Mutations in a nanobody designed against a penicillin-binding C-terminal domain-containing protein

The starting design was a 123-residue nanobody (VHH), modelled with all three CDR loops and part of its framework against a penicillin-binding C-terminal domain-containing protein from a plant metagenome. All structures and binding changes here were computed, not measured.

Starting design: QVQLVESGGGLVQAGGSLRLSCAASGRTSSIYQMGWFRQAPGKERESVAAIYWSSGTTHYADSVKGRFTISRDNSKNTVYLQMNSLKPEDTAVYYCAADSEDHYSGRGGPQYWGQGTQVTVSS

Target: MILSEPRADFLEKGIVYLPFRVENMTILPLYAEIHGKDVTALRPKIGHLHVRVDGNAWSWIHAQTDPIYFSTLPPGVHQVSLELADAAHTVIETQTITLVVP

In silico complex, binder last:
């Protein structure tokens, strides 16, 4: 998983806009709970991201190739964790970035 | 649609324990995450604990790590929150929450909420 720099102009407004790439996995909204466990055996491998902010217990799914996009973070220092997961939500890789909202 | 029903709240002395339960019903087959939030008077609702349904992976707020345990019953679409070593600061309305994969794909709070159950910890 390869992250580009977040757009600074959006971050000044508390908006996260974070482009990313995944090379060895296809990002699609296919899940074992809906499509059965056999979806994890597909090749190329199917997966998605879990987005977690500031160490919250709760996360949400980003199952598109579009940049990570959400608002609004209050001013201050924030951490955004991106968890690359397979169709059964097993985490394969985690990257955490620190953002400063002016 | 998914319905969530909490139970197990109440009054307990500091140092005590409570176990909350949340039963999910309705269209539960696509639920991928369930968890607990809490809201104390005059404060924003905060995430407390979450569990991913398929993997069983858990996450906790720092303020409850080592004291609270989230678990699930695989066959009953039910999650539990075991709360040990309770402190007056844990006093809040506790809400069960769930997300499903067929209705949710972005930032925001959980898709489904229970009615809440009051937990009061006296000193």
């Amino acid at each position: 998983m390869i992250l580009s720099e977040p757009r600074a102009d959006f971050l000044e407004k508390g908006i996260v806009y974070l482009p990313f790439r995944v090379e060895n996995m296809t990002i699609l909204p296919l899940y074992a709970e809906i499509h059965g466990k056999d979806v994890t055996a597909l090749r190329p491998k199917i997966g998605h991201l879990h987005v977690r902010v500031d160490g919250n217990a709760w996360s949400w799914i980003h199952a598109q190739t579009d940049p990570i996009y959400f608002s609004t973070l209050p001013p201050g220092v924030h951490q955004v964790s991106l968890e690359l997961a397979d169709a059964a939500h097993t985490v394969i890789e985690t990257q955490t970035i620190t953002l400063v909202v002016p | 649609q998914v319905q969530l029903v909490e139970s197990g709240g109440g009054l307990v002395q500091a140092g005590g324990s409570l176990r909350l339960s949340c039963a999910a019903s309705g269209r539960t087959s696509s639920i991928y995450q369930m968890g607990w939030f809490r809201q104390a008077p005059g404060k924003e609702r905060e995430s407390v604990a979450a569990i991913y349904w398929s993997s069983g992976t858990t996450h906790y707020a720092d303020s409850v790590k080592g004291r609270f345990t989230i678990s699930r019953d695989n066959s009953k679409n039910t999650v539990y929150l075991q709360m040990n070593s309770l402190k007056p600061e844990d006093t809040a309305v506790y809400y069960c929450a769930a997300d499903s994969e067929d209705h949710y794909s972005g930032r925001g709070g959980p898709q489904y909420w229970g009615q809440g159950t009051q937990v009061t910890v006296s000193s």

Numbering runs sequentially along each chain, with no antibody scheme, and every mutation was in the binder. Binder Gln33, Phe37, Ala50, Ala97, Asp99 and Pro110 gathered around target Trp58. In CDR2, binder Tyr52, Ser54 and His59 hydrogen-bonded to target Ser59, Glu33 and Arg52, respectively. CDR3 reached target Tyr31, Glu33 and His89 with one stretch, and Trp60 and Phe70 with another. This design was the first baseline, the best design so far, on which a variant was built and against which it was judged.

The first variant, D99Q, replaced a CDR3 aspartate that lay against target Trp58. Where this mutation was made, predicted affinity was preserved, and the baseline stayed. Gln99 met the same tryptophan, and binder Ser54 picked up target Ala88. Removing the negative charge here apparently offered little by itself.

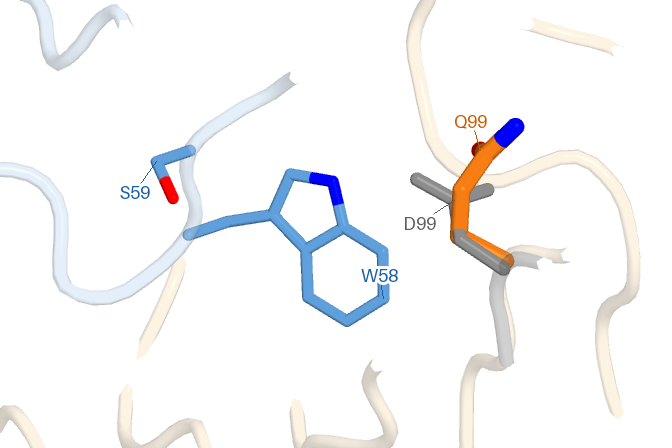
D99Q beside target Trp58 and Ser59, with the old side chain gray, the new one orange and target residues blue. Here and below, any dashes link polar atoms that lie close in one sampled model; the description keeps to bonds found in a majority of the models.

T57D and R107Y came together. Thr57 in CDR2 had no lasting contact, while Arg107 in CDR3 rested on target Trp60 and Phe70 and hydrogen-bonded to the Ser71 backbone. The pair was flagged as up in predicted affinity and became the baseline. Asp57 only grazed target Val91. Tyr107 gave up the hydrogen bond but covered target Val53, Trp60, Phe70, Ser71 and Leu73. An aromatic ring plausibly suited this largely hydrophobic patch, though the variant did not separate the two mutations.

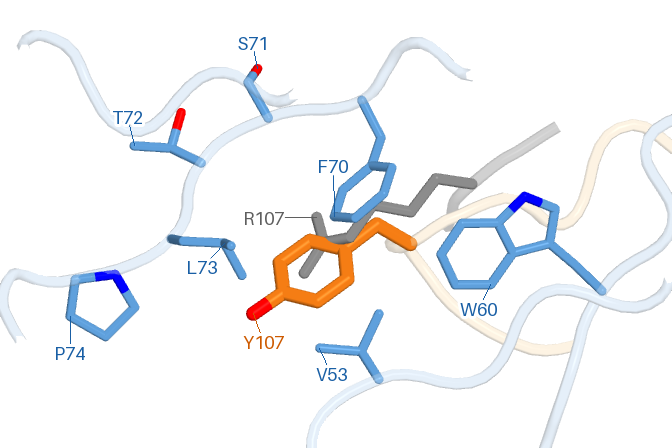
R107Y among target Val53, Trp60, Phe70, Ser71 and Leu73.

S29N changed a CDR1 serine that just reached target Glu33. The variant behaved in the model as a binder equivalent to the baseline and was not kept. Asn29 was just as peripheral, which probably explains the indifference, although binder Ser47 lost its packing against target Ala57.

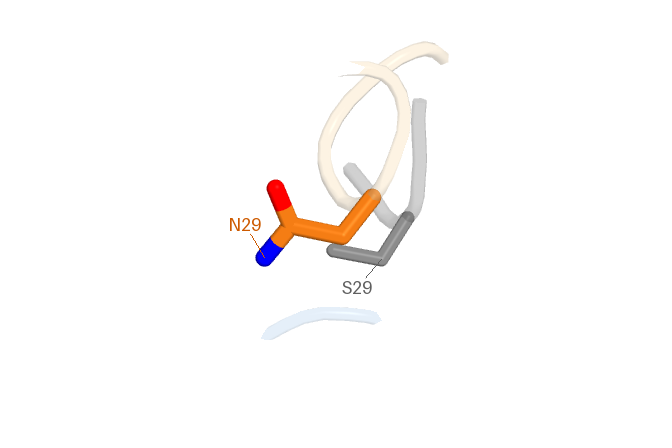
S29N, with no target residue near enough to draw.

Y107Q put glutamine in place of the tyrosine spanning target Val53, Trp60, Phe70, Ser71 and Leu73. With this mutation, predicted affinity fell, so Tyr107 stayed. Gln107 made the contacts arginine had made, including the bond to the target Ser71 backbone, but missed Val53 and Leu73. New hydrogen bonds elsewhere, to target Ser59 and Tyr31, did not compensate. Broad nonpolar coverage seemed to be worth more here than a polar bond.

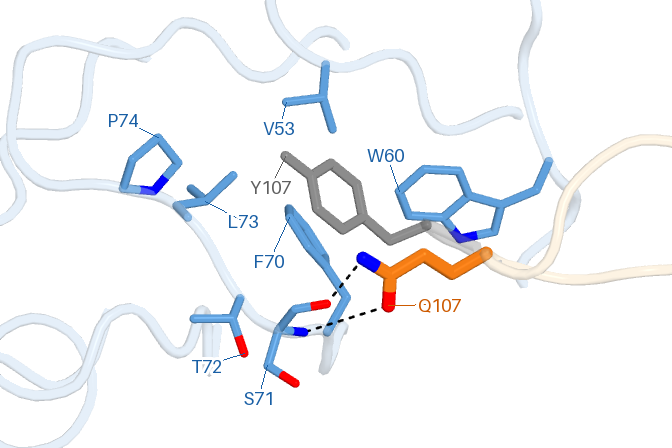
Y107Q among target Val53, Trp60, Phe70, Ser71 and Leu73.

E101Y replaced a CDR3 glutamate that touched target Tyr31, Glu33 and Ile34 and hydrogen-bonded to His89. Predicted affinity registered as up, and the mutation joined the baseline. Tyr101 kept those partners, added packing against target Ile61 and His89, and hydrogen-bonded to Glu33. Binder Ser30 and Tyr32 lost touch with target Ile34 and His89, respectively. The gain likely came from filling more of the site while exchanging repulsion between two glutamates for a hydrogen bond.

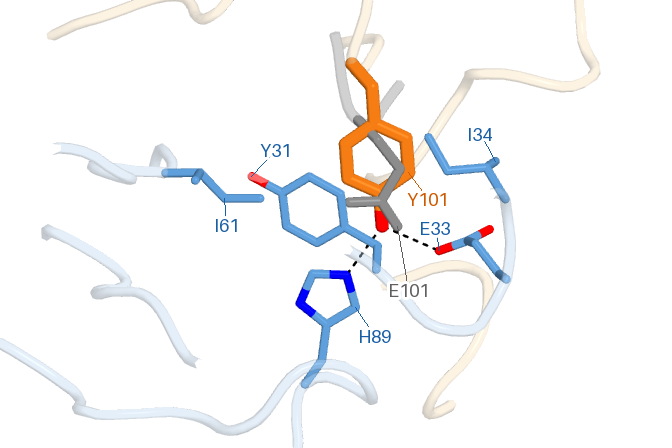
E101Y with target Tyr31, Glu33, Ile34, Ile61 and His89.

S55R was paired with D99S. Ser55 in CDR2 brushed target Ala88 and His89, and Asp99 by now both touched and hydrogen-bonded to target Trp58. The variant behaved as a compromised binder in the prediction and was dropped. Arg55 reached target His89 and bonded to Thr90, but Ser99 hardly met Trp58, and binder Ser54 lost its bond to target Glu33. Either mutation could have been responsible.

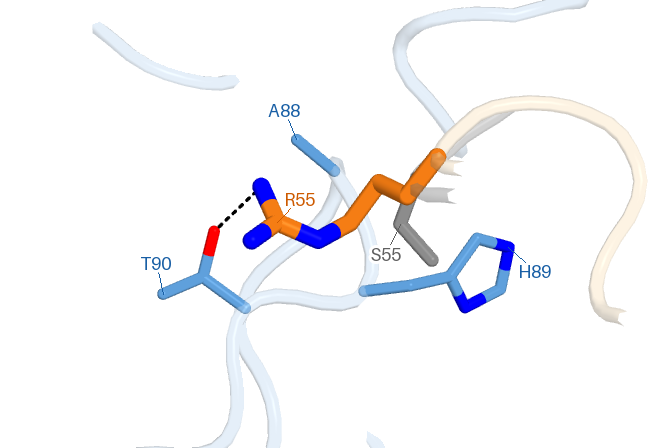
S55R near target Ala88, His89 and Thr90.

D99W exchanged that same aspartate, with its hydrogen bond to target Trp58, for tryptophan. Where it was made, predicted affinity climbed, and Trp99 was carried forward. The new ring lay against target Trp58 without the hydrogen bond, while binder Ala97 and Pro110 lost contact with that residue. Since glutamine had changed little, the benefit probably came from a large aromatic surface more than from losing the charge.

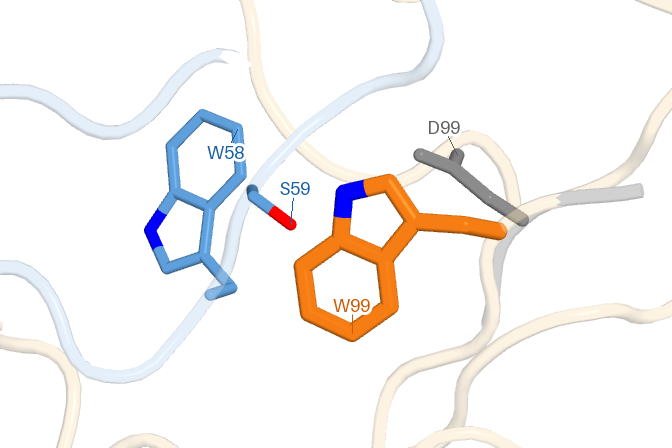
D99W beside target Trp58 and Ser59.

I31L altered a CDR1 isoleucine in glancing contact with target Glu33. The affinity prediction read flat, leaving the baseline unchanged. Leu31 made the same faint contact, as might be expected from reshaping a side chain at the rim.

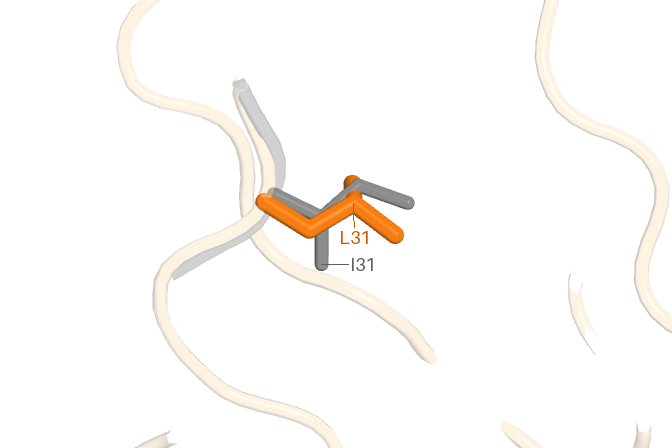
I31L, with no target residue within drawing distance.

Y52S substituted serine for the CDR2 tyrosine that leaned on target His50 and His89 and hydrogen-bonded to Ser59. The variant was modelled as a severely compromised binder and was discarded. Ser52 had no stable contact, and binder Ser54, Ser55 and Tyr107 lost their packing against target Glu33, His89 and Val53, respectively. Binder Tyr32 did gain a bond to the target Ile61 backbone. The ring at position 52 presumably supplied both packing and the reach to place a hydroxyl at target Ser59.

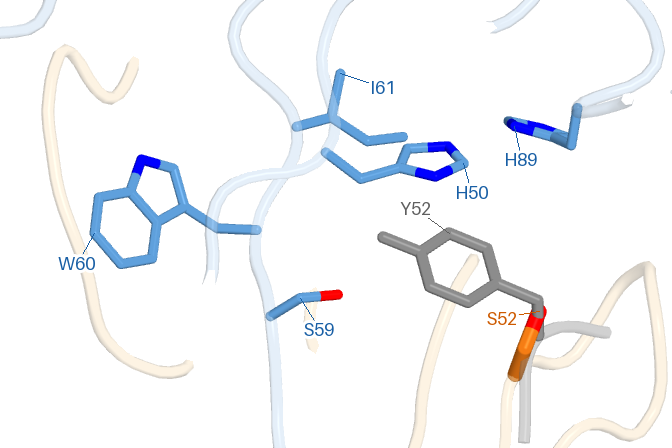
Y52S with target His50, Ser59, Trp60, Ile61 and His89.

W99S and Y101M changed two CDR3 residues, the tryptophan on target Trp58 and the tyrosine bonded to target Glu33 and His89. With both made, predicted affinity dropped steeply, and the baseline stood. Ser99 scarcely reached target Trp58, though binder Ala97 and Pro110 returned to it. Met101 kept target Tyr31, Glu33 and Ile34 but lost Ile61, His89 and both hydrogen bonds. Each missing ring may have contributed, in unknown shares.

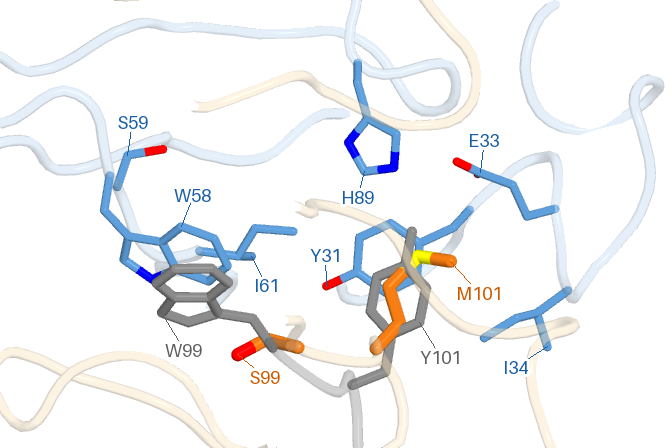
W99S and Y101M with target Tyr31, Glu33, Ile34, Trp58, Ile61 and His89.

Y104R replaced a CDR3 tyrosine that skimmed target Trp60 and Tyr69. It was flagged as flat in predicted affinity and was not adopted. Arg104 found no regular partner, while binder Ser105 settled against target Trp60. An aromatic residue so loosely engaged appeared to be dispensable.

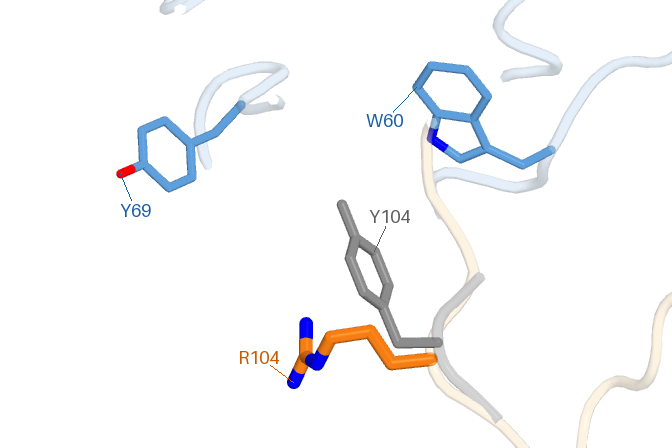
Y104R near target Trp60 and Tyr69.

S54R changed the CDR2 serine that touched and hydrogen-bonded to target Glu33. The variant was predicted to bind about as well as the baseline, which was retained. Arg54 lay against target Glu33 and Ala88 without that bond. Added contact may have offset the loss, but a positive charge beside the glutamate brought no evident advantage.

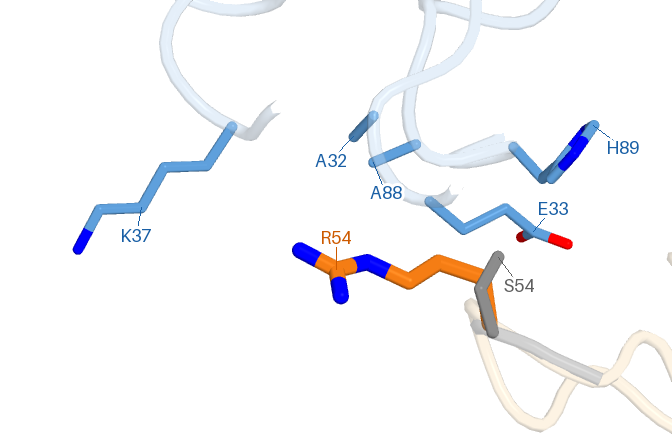
S54R with target Ala32, Glu33, Lys37, Ala88 and His89.

A50T was combined with G106Y. Ala50 in CDR2 sat against target Ala57 and Trp58, and Gly106 in CDR3 lightly touched target Trp58 and Trp60. Where both were made, predicted affinity fell sharply, and neither was kept. Thr50 held its neighbours and added a bond to the target Ala57 backbone, while Tyr106 met target Tyr69. These contacts did not explain the loss; crowding at position 50 or an altered CDR3 shape were possibilities.

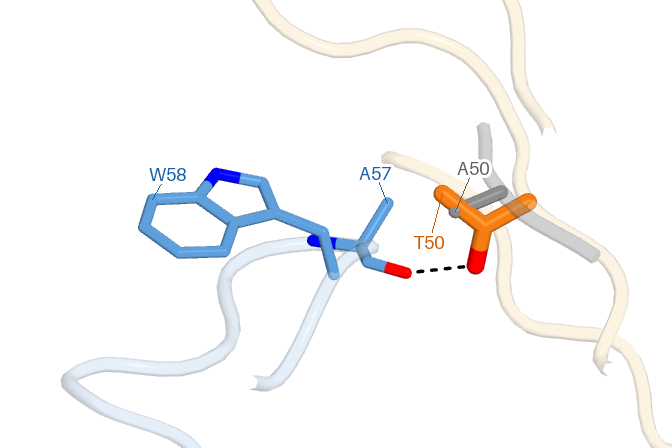
A50T beside target Ala57 and Trp58.

Y107V placed valine where tyrosine contacted target Val53, Trp60, Phe70, Ser71 and Leu73. Predicted affinity registered as down, and the tyrosine remained. Val107 reached only target Phe70. Taken with the glutamine variant, this suggested that the patch called for both size and nonpolar surface, and that a short hydrophobic side chain could not span it.

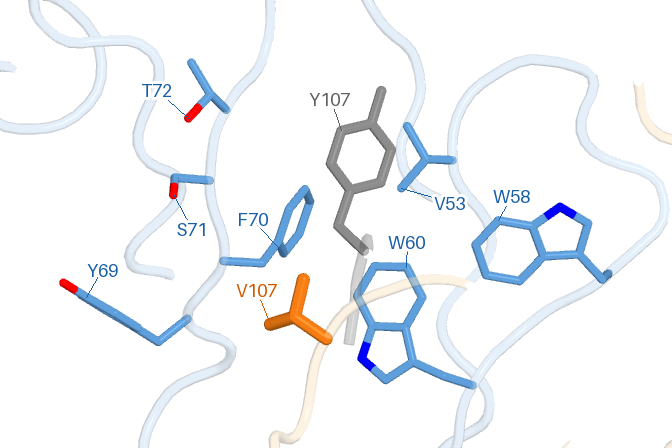
Y107V with target Val53, Trp58, Trp60, Tyr69, Phe70 and Ser71.

W99G and S100G altered adjacent CDR3 residues, of which Trp99 rested on target Trp58 and Ser100 had no consistent partner. The variant behaved as a weaker binder in the model and was set aside. Gly99 only grazed target Trp58 and Gly100 stayed unengaged. Binder Ser47 and Pro110 gained contacts with that tryptophan, while binder Ser55 lost target His89. Losing the ring was a plausible cause, but consecutive glycines may also have loosened the loop.

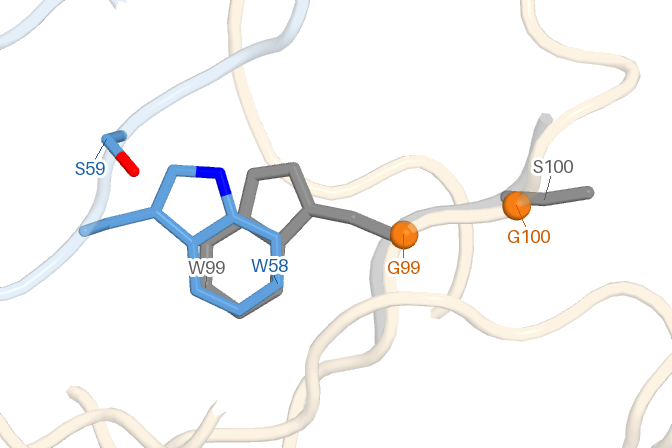
W99G and S100G near target Trp58 and Ser59.

I31W put tryptophan in place of the CDR1 isoleucine that brushed target Glu33. With this mutation, predicted affinity held level, and the baseline was unchanged. Trp31 engaged no further than leucine had, suggesting that this position had little target surface to work with.

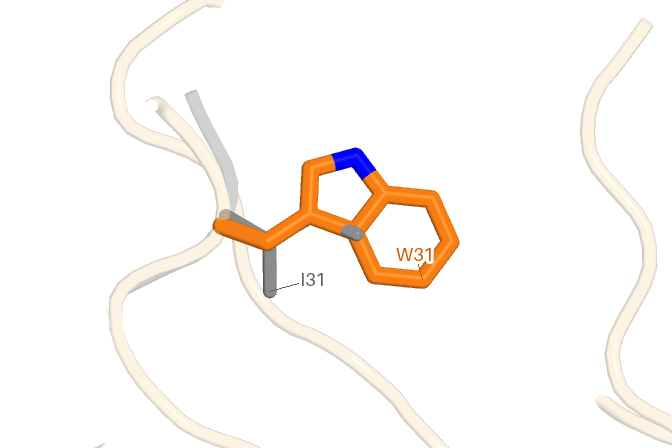
I31W, with no target residue close enough to show.

Y101P replaced the tyrosine lying among target Tyr31, Glu33, Ile34, Ile61 and His89. The affinity prediction was flagged as down, so Tyr101 stayed. Pro101 touched only target Tyr31 and made neither of the tyrosine's hydrogen bonds, and binder Ser54 lost packing against target Glu33. The vacated site was the likely cause, perhaps along with proline's constraint on the backbone.

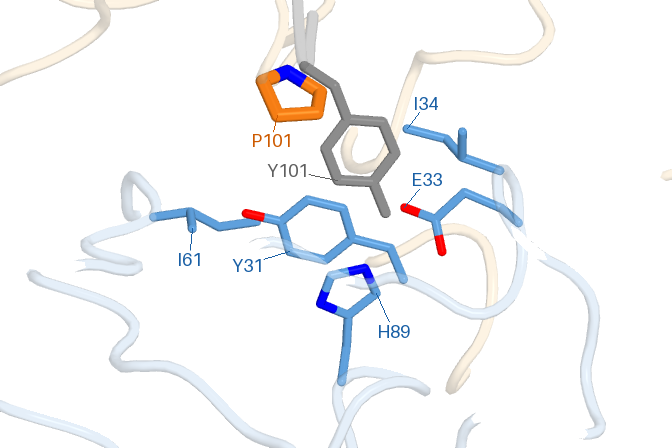
Y101P with target Tyr31, Glu33, Ile34, Ile61 and His89.

G106F changed the CDR3 glycine at the edge of target Trp58 and Trp60. The variant was modelled as a binder on a par with the baseline and was not carried forward. Phe106 remained marginal to both tryptophans. Tolerance of a ring here pointed toward A50T as the trouble in the earlier pair, although phenylalanine is not an exact stand-in for tyrosine.

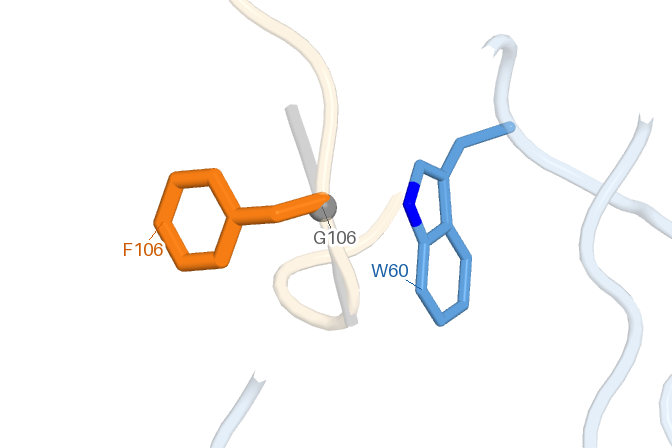
G106F beside target Trp60.

A50P substituted proline for the CDR2 alanine against target Ala57 and Trp58. Where it was made, predicted affinity plunged, and Ala50 was retained. Pro50 touched the same residues, but binder Ser47 lost its hydrogen bond to the target Ala57 backbone. Proline is bulkier than alanine and lacks a backbone NH, so it may have distorted a closely fitted strand. A tight fit would also agree with the threonine-containing variant.

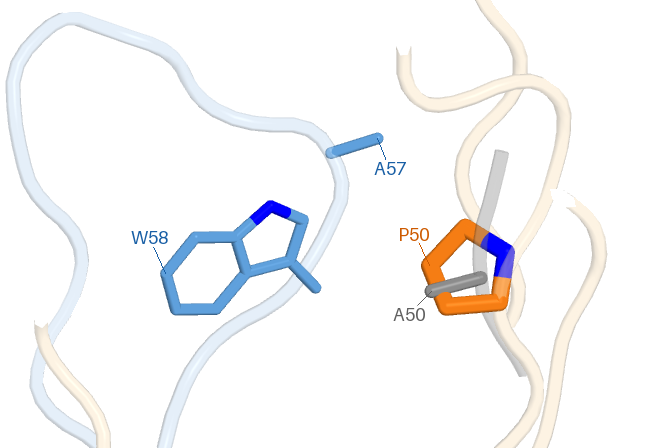
A50P beside target Ala57 and Trp58.

The best design overall carried T57D, D99W, E101Y and R107Y. It was predicted to bind far better than the starting design, and its interface was modelled with confidence.

Final design: QVQLVESGGGLVQAGGSLRLSCAASGRTSSIYQMGWFRQAPGKERESVAAIYWSSGDTHYADSVKGRFTISRDNSKNTVYLQMNSLKPEDTAVYYCAAWSYDHYSGYGGPQYWGQGTQVTVSS

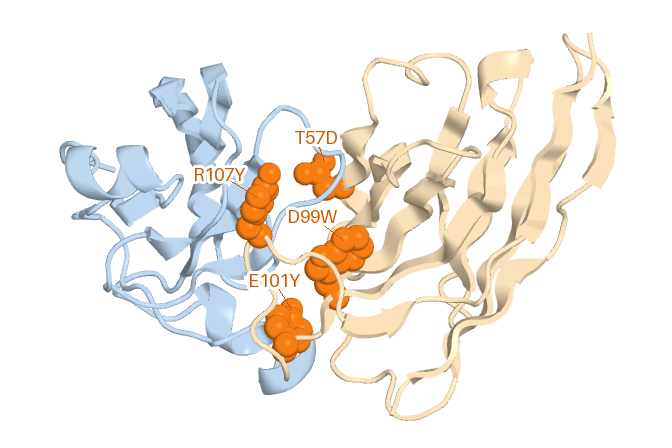
The final complex, with the target pale blue, the binder pale orange and side chains that differ from the start as orange spheres.

Against this target, the predictions favored large aromatic side chains at four binder positions. Trp99 lay on target Trp58, and Tyr107 spanned the hydrophobic patch of target Val53, Trp60, Phe70 and Leu73. Tyr101 and Tyr52 combined ring packing with hydrogen bonds, the former to target Glu33 and His89 and the latter to target Ser59. The predictions also favored a small alanine at binder position 50, against target Ala57 and Trp58. Binder Tyr32, Gln33, Phe37, Ser47 and His59 made supporting contacts but were never mutated, and the contribution of Asp57 was never isolated.

Single mutations at binder positions 29, 31, 54, 104 and 106 made little predicted difference, so a ring seemed useful only where it had target surface to cover. The predictions argued against small or flexible replacements for the four aromatic residues, a negative charge at position 101 next to target Glu33, proline at 50 or 101 and, less certainly, a branched side chain at 50.